Interviewer: The target is a putative pterin-4-alpha-carbinolamine dehydratase from Flavobacteriales: MRKKLDDSQIIESLSRLTLDWVLEDGFLKKSFKFKNFDNAIKFIKKVSVKCEEINHHPKWTNIYNTIDIELNTHDINGISELDFKLSEYMNITYNEVESD

The starting nanobody, numbered sequentially along its chain, is: QVQLQESGGGLVQPGGSLRLSCAASGFTLSKYNVYWVRQAPGEGREWVSVILRKNGNPYYADSVKGRFTIARDNVKNTLYLLMDSLKSDDTAVYYCAASKKLFNLRGADAHWGQGTQVTVSS

The predicted pose of the binder on its target:
Amino acid sequence: MRKKLDDSQIIESLSRLTLDWVLEDGFLKKSFKFKNFDNAIKFIKKVSVKCEEINHHPKWTNIYNTIDIELNTHDINGISELDFKLSEYMNITYNEVESD
Amino acid sequence: QVQLQESGGGLVQPGGSLRLSCAASGFTLSKYNVYWVRQAPGEGREWVSVILRKNGNPYYADSVKGRFTIARDNVKNTLYLLMDSLKSDDTAVYYCAASKKLFNLRGADAHWGQGTQVTVSS
């Protein structure tokens, strides 16, 4: 069950992510910049597998080597643990893709 | 135009107390998320406390809960950190900061003070 996080839970989770993630207008947001387009596409492919596994999907925009991410949990009109689970996975995946 | 200036740091014994002040000019603190952040020698910056813009509520890092109190004086446009039961681990430079978006503390979107040294030593 998706549960809407309260402010204390959001602050705690945000403080554990890199300070590149922000909360704006009800969305957890980050911009990822890759060394080339191929790596941006590898990121999308890897993250999409996780999205299907947890049945949770971002709003994302790719322009060349940049991917802008916006996360929320639409059906509760808020932020849930799934948003943070996916954001953490994205950070890990970015590091993997950019280290090869 | 925008300035944050910390004061009130110093040398204190373990178990002691200090009050830090952060005077803001050029903007209204209550319209921002306002933070205390500290940096110990040889370490990265560690978030200490925040008052949220949206509701005015204070939040604290686990390492300082029950010992530190953040407060805002809207008349003086000043942020405070009241520190009790100080430990050697609290030794750091303490900074105040402000941002419109929560935890957006990098680059031009954030305002930072110069910092004030707190040293807890017997």
């Amino acid at each position: 069950m998706r549960k809407k996080l309260d402010d204390s839970q959001i602050i705690e989770s945000l403080s554990r992510l890199t300070l590149d993630w922000v909360l704006e207008d009800g969305f957890l947001k980050k911009s990822f910049k890759f060394k080339n387009f191929d790596n941006a596409i590898k990121f999308i492919k890897k993250v999409s597998v996780k999205c299907e596994e947890i049945n949770h999907h971002p709003k994302w925009t790719n322009i060349y080597n940049t991917i802008d991410i916006e996360l929320n949990t639409h059906d509760i009109n808020g932020i849930s643990e799934l948003d943070f689970k996916l954001s953490e996975y994205m950070n890990i995946t970015y590091n993997e893709v950019e280290s090869d | 135009q925008v300035q944050l200036q910390e004061s009130g740091g110093g040398l204190v014994q373990p178990g002691g107390s200090l009050r830090l002040s952060c005077a803001a000019s050029g903007f209204t603190l209550s319209k921002y998320n306002v933070y205390w952040v500290r940096q110990a020698p040889g370490e990265g910056r560690e978030w200490v406390s925040v008052i949220l813009r949206k509701n005015g509520n204070p939040y604290y890092a686990d390492s300082v809960k029950g010992r530190f109190t953040i407060a805002r004086d809207n008349v003086k446009n000043t942020l405070y950190l009241l520190m009790d039961s100080l430990k050697s681990d609290d030794t750091a430079v303490y900074y105040c900061a402000a941002s419109k978006k929560l935890f957006n503390l990098r680059g031009a979107d954030a305002h930072w003070g110069q910092g004030t040294q707190v040293t807890v030593s017997s």

Designer: All structures and effects on binding here are computed predictions, not measurements.

Interviewer: Should I expect Leu105 to Asn, in the binder's CDR3 loop, to leave binding intact or alter it?

Designer: Alter it, much for the better in the prediction, so this becomes the reference, the design we build on and compare against. The starting binder has no reliable placement, whereas Asn105 rests against the target's Asp20 and hydrogen-bonds to it. A polar amide probably suits that charged neighbourhood better than leucine does.

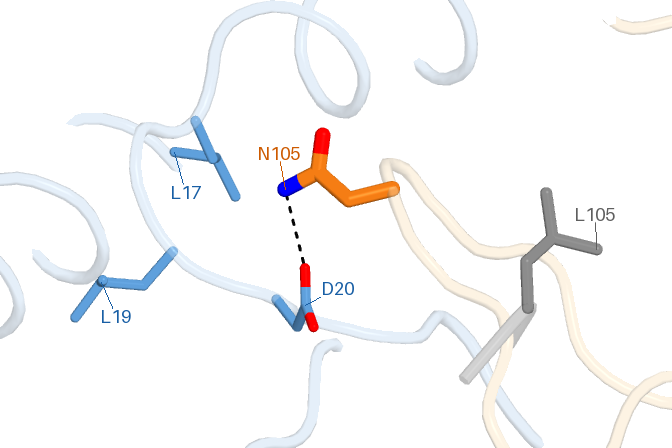
Leu105 to Asn near target Leu17, Leu19 and Asp20, with the old binder overlaid on the new pose, the old side chain gray, the new one orange and target residues blue. These views use one predicted model apiece and draw its polar contacts as dashes; only those that persist from model to model count as bonds in the text.

Interviewer: Does Arg106 to Gly, next along the loop, cost us any binding?

Designer: No, predicted binding holds, and the reference stays. Either residue only grazes the target's Asp20, so arginine seems to add little here, although binder Asn105 stops resting against that aspartate.

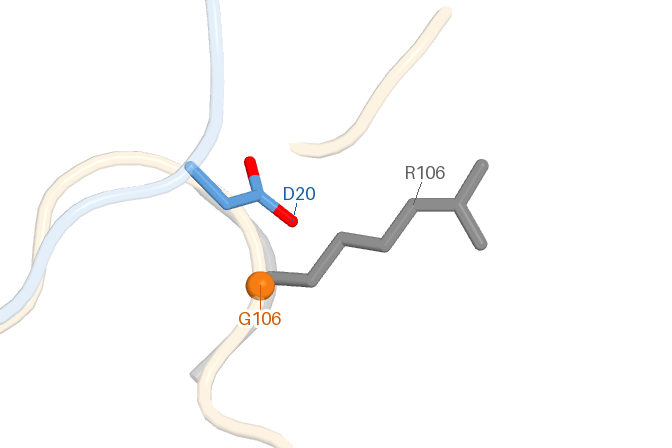
Arg106 to Gly beside target Asp20.

Interviewer: Is the binder worse than the reference after Phe103 to Tyr in CDR3?

Designer: Yes, it is predicted to bind worse. Phenylalanine brushes the target's Leu14, Trp21 and Val22. Tyrosine settles against Val22, but binder Asn104 loses its hydrogen bond to the target's Leu14 backbone, and binder Asn105 lets go of Asp20. Accommodating the hydroxyl may disturb the loop.

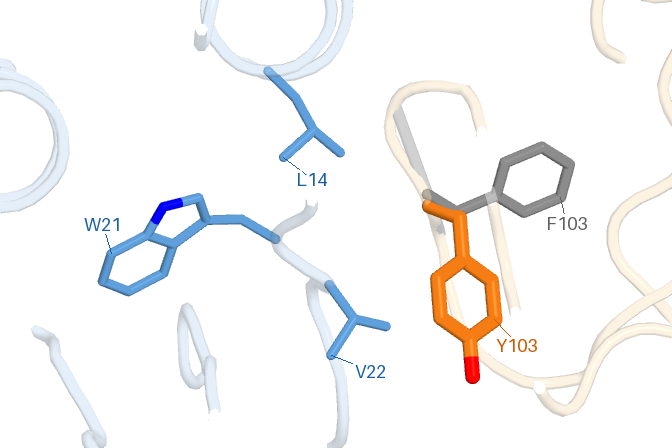
Phe103 to Tyr with target Leu14, Trp21 and Val22.

Interviewer: Should Leu102 to His, also in CDR3, leave binding intact?

Designer: No, predicted binding becomes far worse. Leucine lies against the target's Leu14 and Leu23, and its backbone hydrogen-bonds to that of Leu23. With histidine, the binder has no dependable pose, perhaps because a polar ring suits this greasy patch poorly.

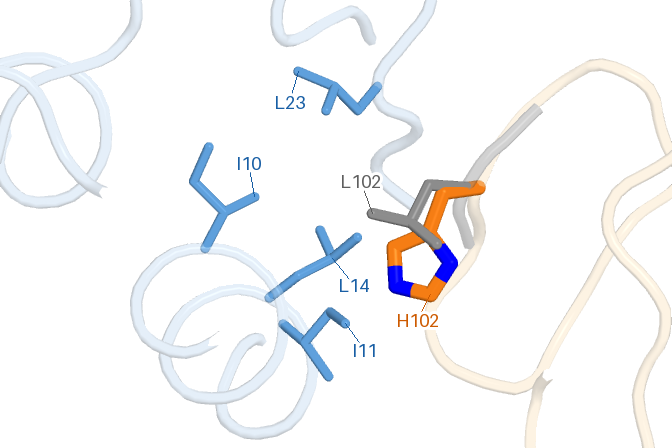
Leu102 to His with target Ile10, Ile11, Leu14 and Leu23.

Interviewer: Does Leu52 to His, in the binder's CDR2, cost us anything?

Designer: Yes, modelled binding weakens. Leucine touches the target's Asp7 and Ile11, while histidine keeps only Asp7. Binder Trp47 gains a hydrogen bond to target Ser15, but binder Lys54 loses its salt bridge to Asp7, and Asn105 its close fit against target Asp20.

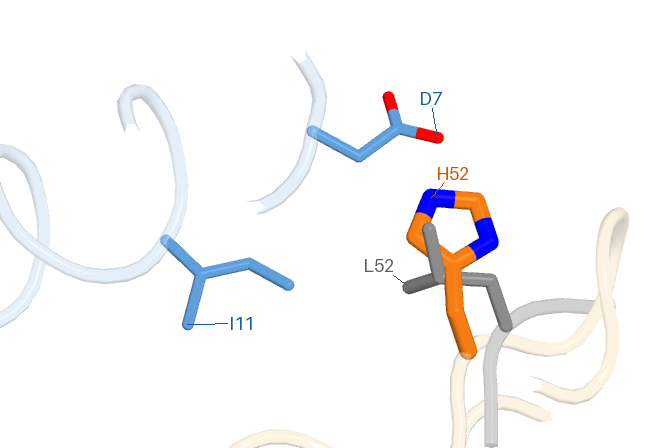
Leu52 to His beside target Asp7 and Ile11.

Interviewer: Is the binder worse after Leu52 to Asn?

Designer: Yes, far worse in the prediction, with no reliable placement left. Both polar replacements fall short, which suggests that leucine's hydrophobic contact with the target's Ile11 matters in this reference.

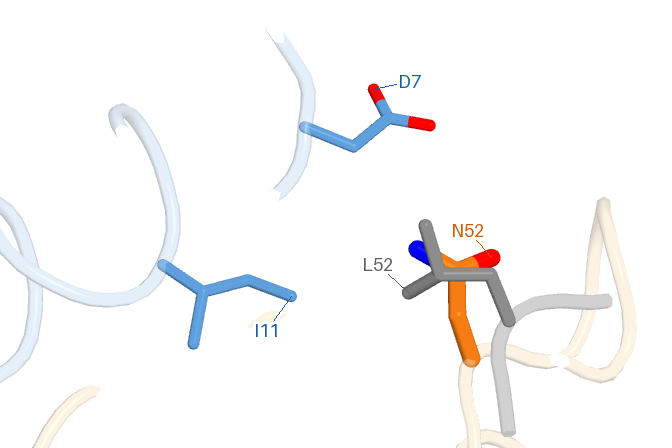
Leu52 to Asn beside target Asp7 and Ile11.

Interviewer: Should I expect Asn104 to Thr, in CDR3, to preserve binding or alter it?

Designer: Alter it, for the worse, as computed. Asparagine touches the target's Leu14 and hydrogen-bonds to the backbone of Leu14, Leu17, Leu19 and Trp21. Threonine instead bonds to the target's Ser15 backbone and lies against Ile11, Leu14 and Ser15. Other contacts come and go, with the salt bridge from binder Lys101 to target Glu24 among the losses. A branched side chain may fit awkwardly here.

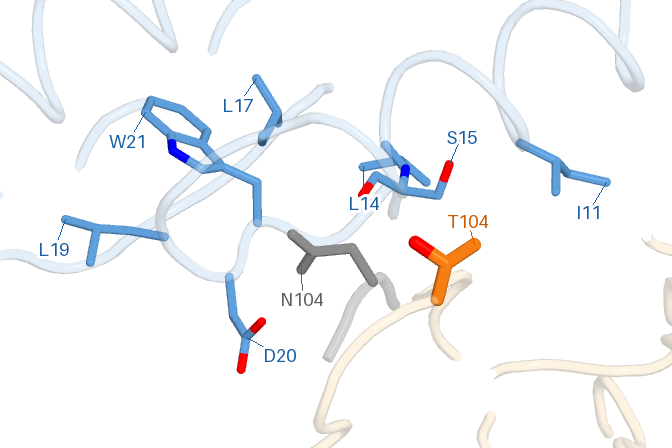
Asn104 to Thr with target Ile11, Leu14, Ser15, Leu17, Leu19 and Trp21.

Interviewer: Does Asn104 to Gln cost us binding?

Designer: Yes, predicted binding falls. Glutamine offers the same amide on a longer arm, yet keeps only the hydrogen bond to the target's Leu17 backbone. It is probably too long for the space.

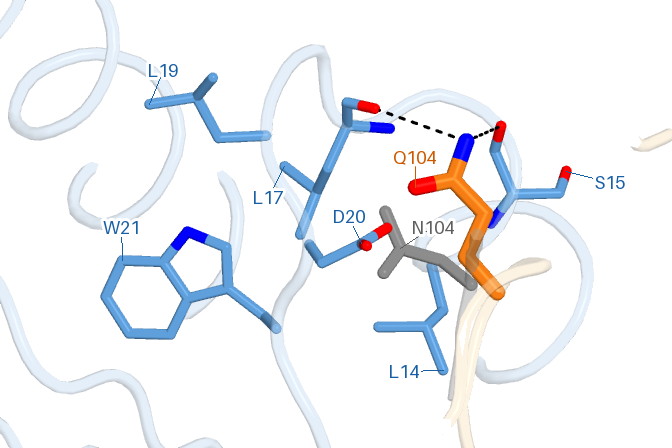
Asn104 to Gln with target Leu14, Leu17, Leu19 and Trp21.

Interviewer: Is the binder worse than the reference after Lys54 to Arg in CDR2?

Designer: No, it is expected to bind about the same, and lysine stays. Either positive side chain forms a salt bridge with the target's Asp7. Over at target Asp20, binder Arg106 gains a salt bridge while Asn105 sits less snugly.

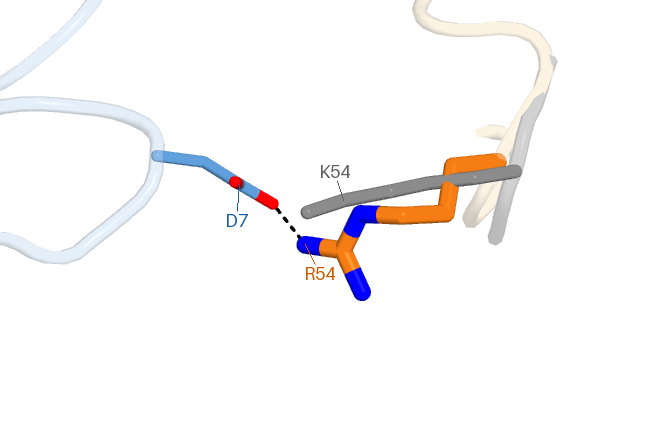
Lys54 to Arg beside target Asp7.

Interviewer: Should Asn105 to Ser leave binding intact or shift it?

Designer: Leave it intact, by prediction, so the reference stands. Serine has no consistent target contact, which suggests that asparagine's hydrogen bond to target Asp20 is dispensable. The earlier gain may owe more to replacing leucine with something small and polar.

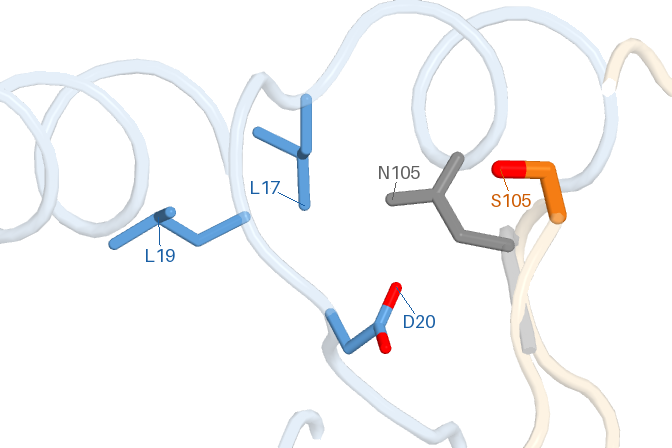
Asn105 to Ser near target Leu17, Leu19 and Asp20.

Interviewer: Does Asn104 to Gly cost us anything?

Designer: No, it brings a large predicted gain, and the new reference carries Gly104 with Asn105. Glycine gives up asparagine's hydrogen bonds and only skims the target's Leu14, Ser15 and Trp21. Binder Leu102 now reaches target Ile11, and Asn105 moves from target Asp20 to Ser15, bonding to its backbone, although binder Lys101 loses its salt bridge. I infer that glycine's size or flexibility lets the neighbours settle better.

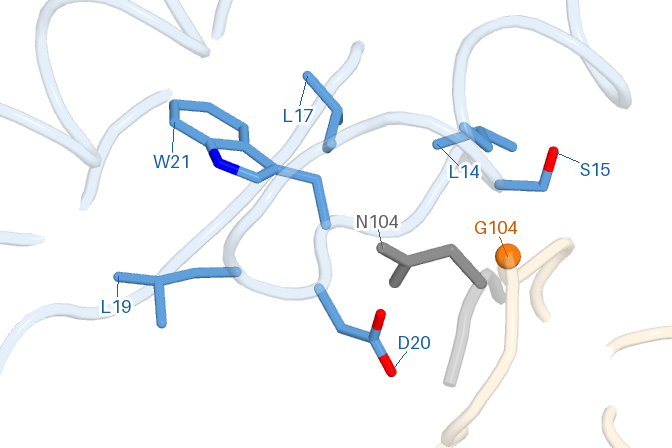
Asn104 to Gly with target Leu14, Ser15, Leu17, Leu19, Asp20 and Trp21.

Interviewer: Is the binder worse than this reference after Gly104 to Lys?

Designer: Yes, it is predicted to bind far worse and has no convincing pose. A long, charged side chain probably finds no room where glycine lies by the target's Leu14 and Ser15.

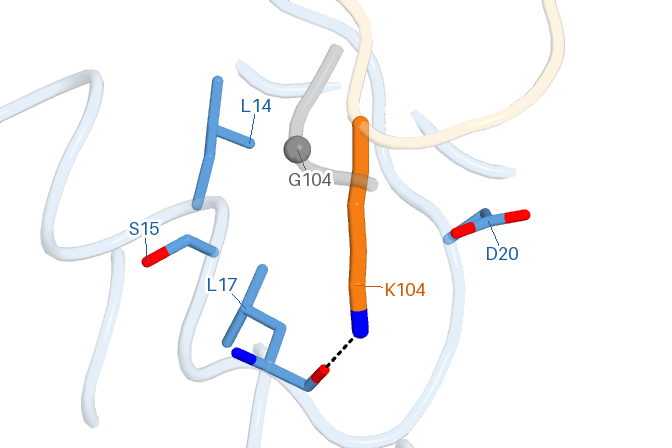
Gly104 to Lys with target Leu14, Ser15, Leu17 and Asp20.

Interviewer: Should I expect Arg106 to His to preserve binding or alter it?

Designer: Preserve it, as modelled, and arginine stays. In this reference, arginine leans on the target's Asp20 and forms a salt bridge with it. Histidine keeps the contact without the bridge, while binder Trp47 gains contact with target Ser15, and Val50 with target Ile11, possibly compensating.

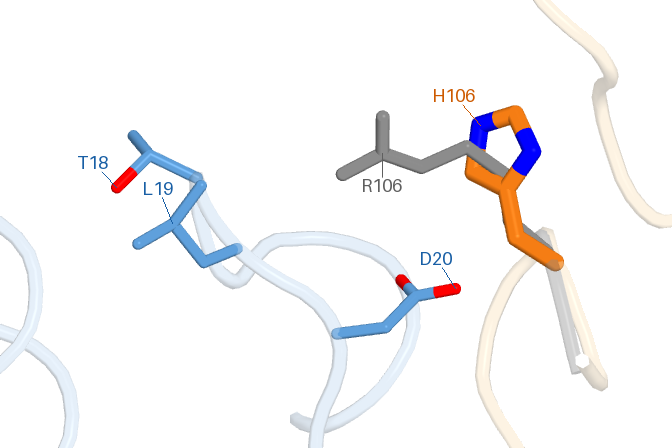
Arg106 to His near target Thr18, Leu19 and Asp20.

Interviewer: Does Asn105 to Ile cost us binding?

Designer: Yes, a great deal in the prediction. Asparagine's hydrogen bond to the target's Ser15 backbone gives way to contact and backbone pairing with target Leu19. Gains elsewhere, including the salt bridge from binder Lys101 to target Glu24, do not rescue it. As with the starting leucine, a hydrophobic residue seems unwelcome here.

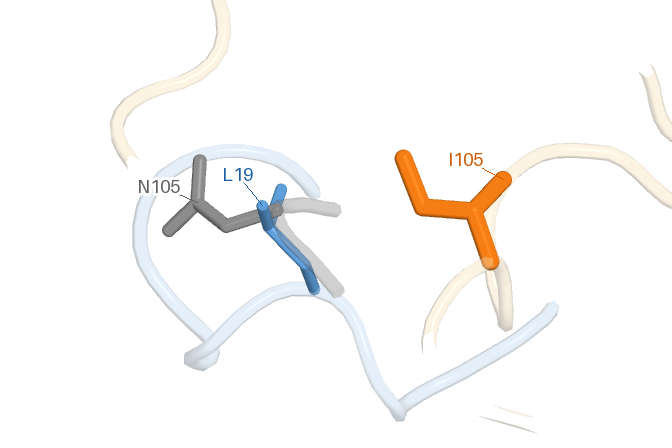
Asn105 to Ile beside target Leu19, with the old binder overlaid on the new pose.

Interviewer: Is the binder worse after Gly104 to Leu?

Designer: Yes, computed binding is far worse. Leucine presses on the target's Ile11, Leu14 and Ser15, making more contact than glycine does, but binder Asn105 no longer nestles against Ser15. The added bulk may keep the loop from seating well.

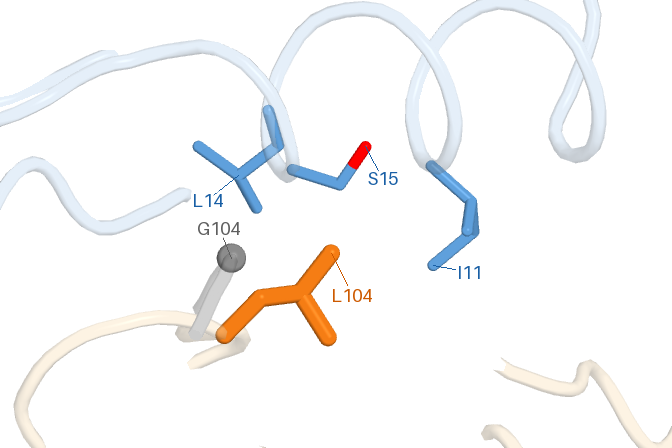
Gly104 to Leu with target Ile11, Leu14 and Ser15.

Interviewer: Should Phe103 to Trp leave binding intact or shift it?

Designer: Shift it, much for the worse, by prediction. Both rings only brush the target's Leu14, Trp21 and Val22, so the contacts do not explain the drop.

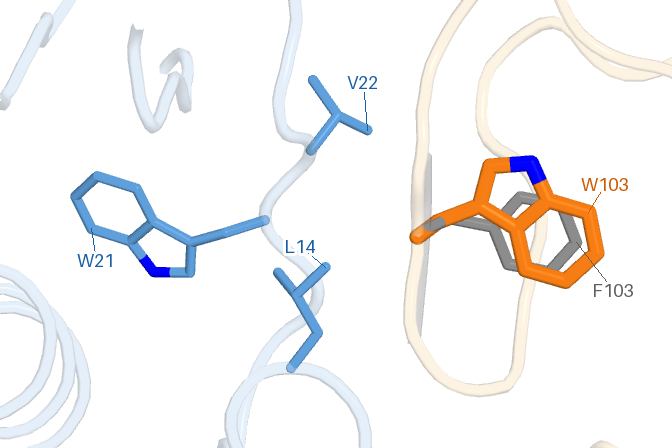
Phe103 to Trp with target Leu14, Trp21 and Val22.

Interviewer: Does Arg53 to Lys, in CDR2, cost us anything?

Designer: No cost is predicted, and the reference keeps arginine. Neither residue makes lasting contact with the target, which probably explains the tolerance.

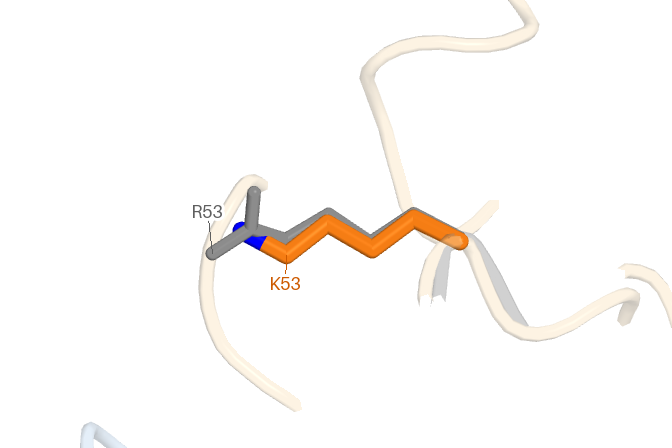
Arg53 to Lys, with no target residue near enough to draw.

Interviewer: Is the binder worse than the reference after Asn105 to His?

Designer: Yes, it is expected to bind worse. Histidine keeps the contacts with target Ser15 and adds hydrogen bonds with Leu17 and Asp20. It also lies against Asp20, while binder Arg106 loses its close fit there, so the larger ring may crowd its neighbour.

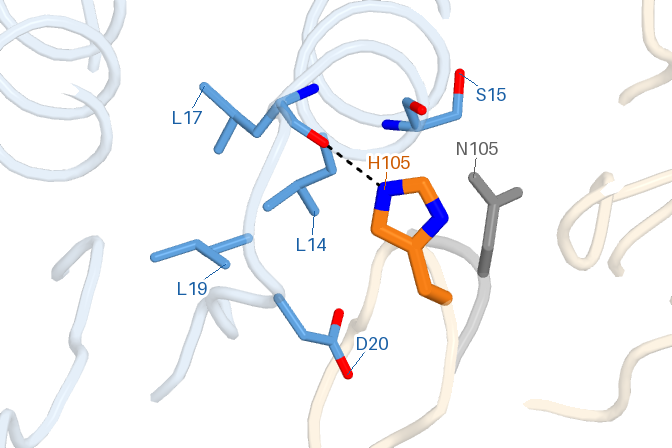
Asn105 to His with target Ser15, Leu17 and Asp20.

Interviewer: Should I expect Leu102 to Val to leave binding intact or alter it?

Designer: Leave it intact in the prediction, and leucine stays. Valine no longer reaches the target's Ile11 and Leu14, but keeps the contact and backbone hydrogen bond with Leu23. That suggests Leu23 is this position's essential partner.

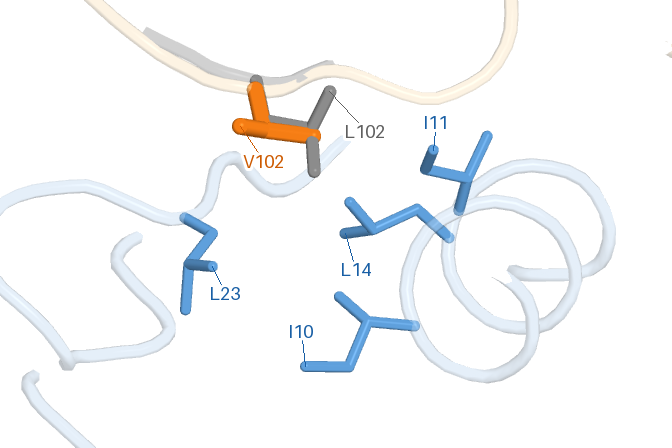
Leu102 to Val with target Ile10, Ile11, Leu14 and Leu23.

Interviewer: Which design is best overall?

Designer: The one carrying Leu105 to Asn and Asn104 to Gly, which has a confidently modelled interface and is predicted to bind far better than the start: QVQLQESGGGLVQPGGSLRLSCAASGFTLSKYNVYWVRQAPGEGREWVSVILRKNGNPYYADSVKGRFTIARDNVKNTLYLLMDSLKSDDTAVYYCAASKKLFGNRGADAHWGQGTQVTVSS

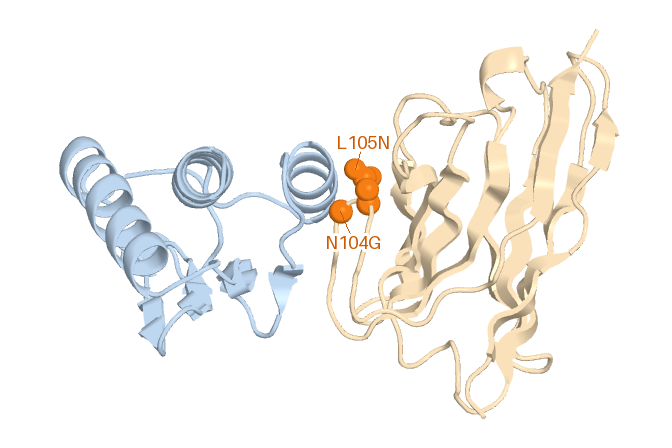
The whole final complex, with the target pale blue, the binder pale orange and the side chains that differ from the start as orange spheres.

Interviewer: What does this target want from a binder?

Designer: In CDR3, the predictions favor leucine or valine at 102, pairing backbones with target Leu23, then phenylalanine at 103, glycine at 104 and a small polar residue at 105, where asparagine bonds to the target's Ser15 backbone. Binder Arg106 meets target Asp20 but tolerates replacement.

In CDR2, they favor leucine at 52 and accept lysine or arginine at 54, both positions facing target Asp7. Binder Trp47 and Tyr59 cover target Ile11, Lys101 lies along target Val22 and Glu24, and binder Asp62 sits near the like charge of target Glu12, though no trial tests those binder positions.

The predictions argue against polar replacements at 52, histidine at 102, larger rings at 103, side chains at 104, and hydrophobic or bulky residues at 105. How well the whole loop fits appears to matter more than how much contact any one side chain makes.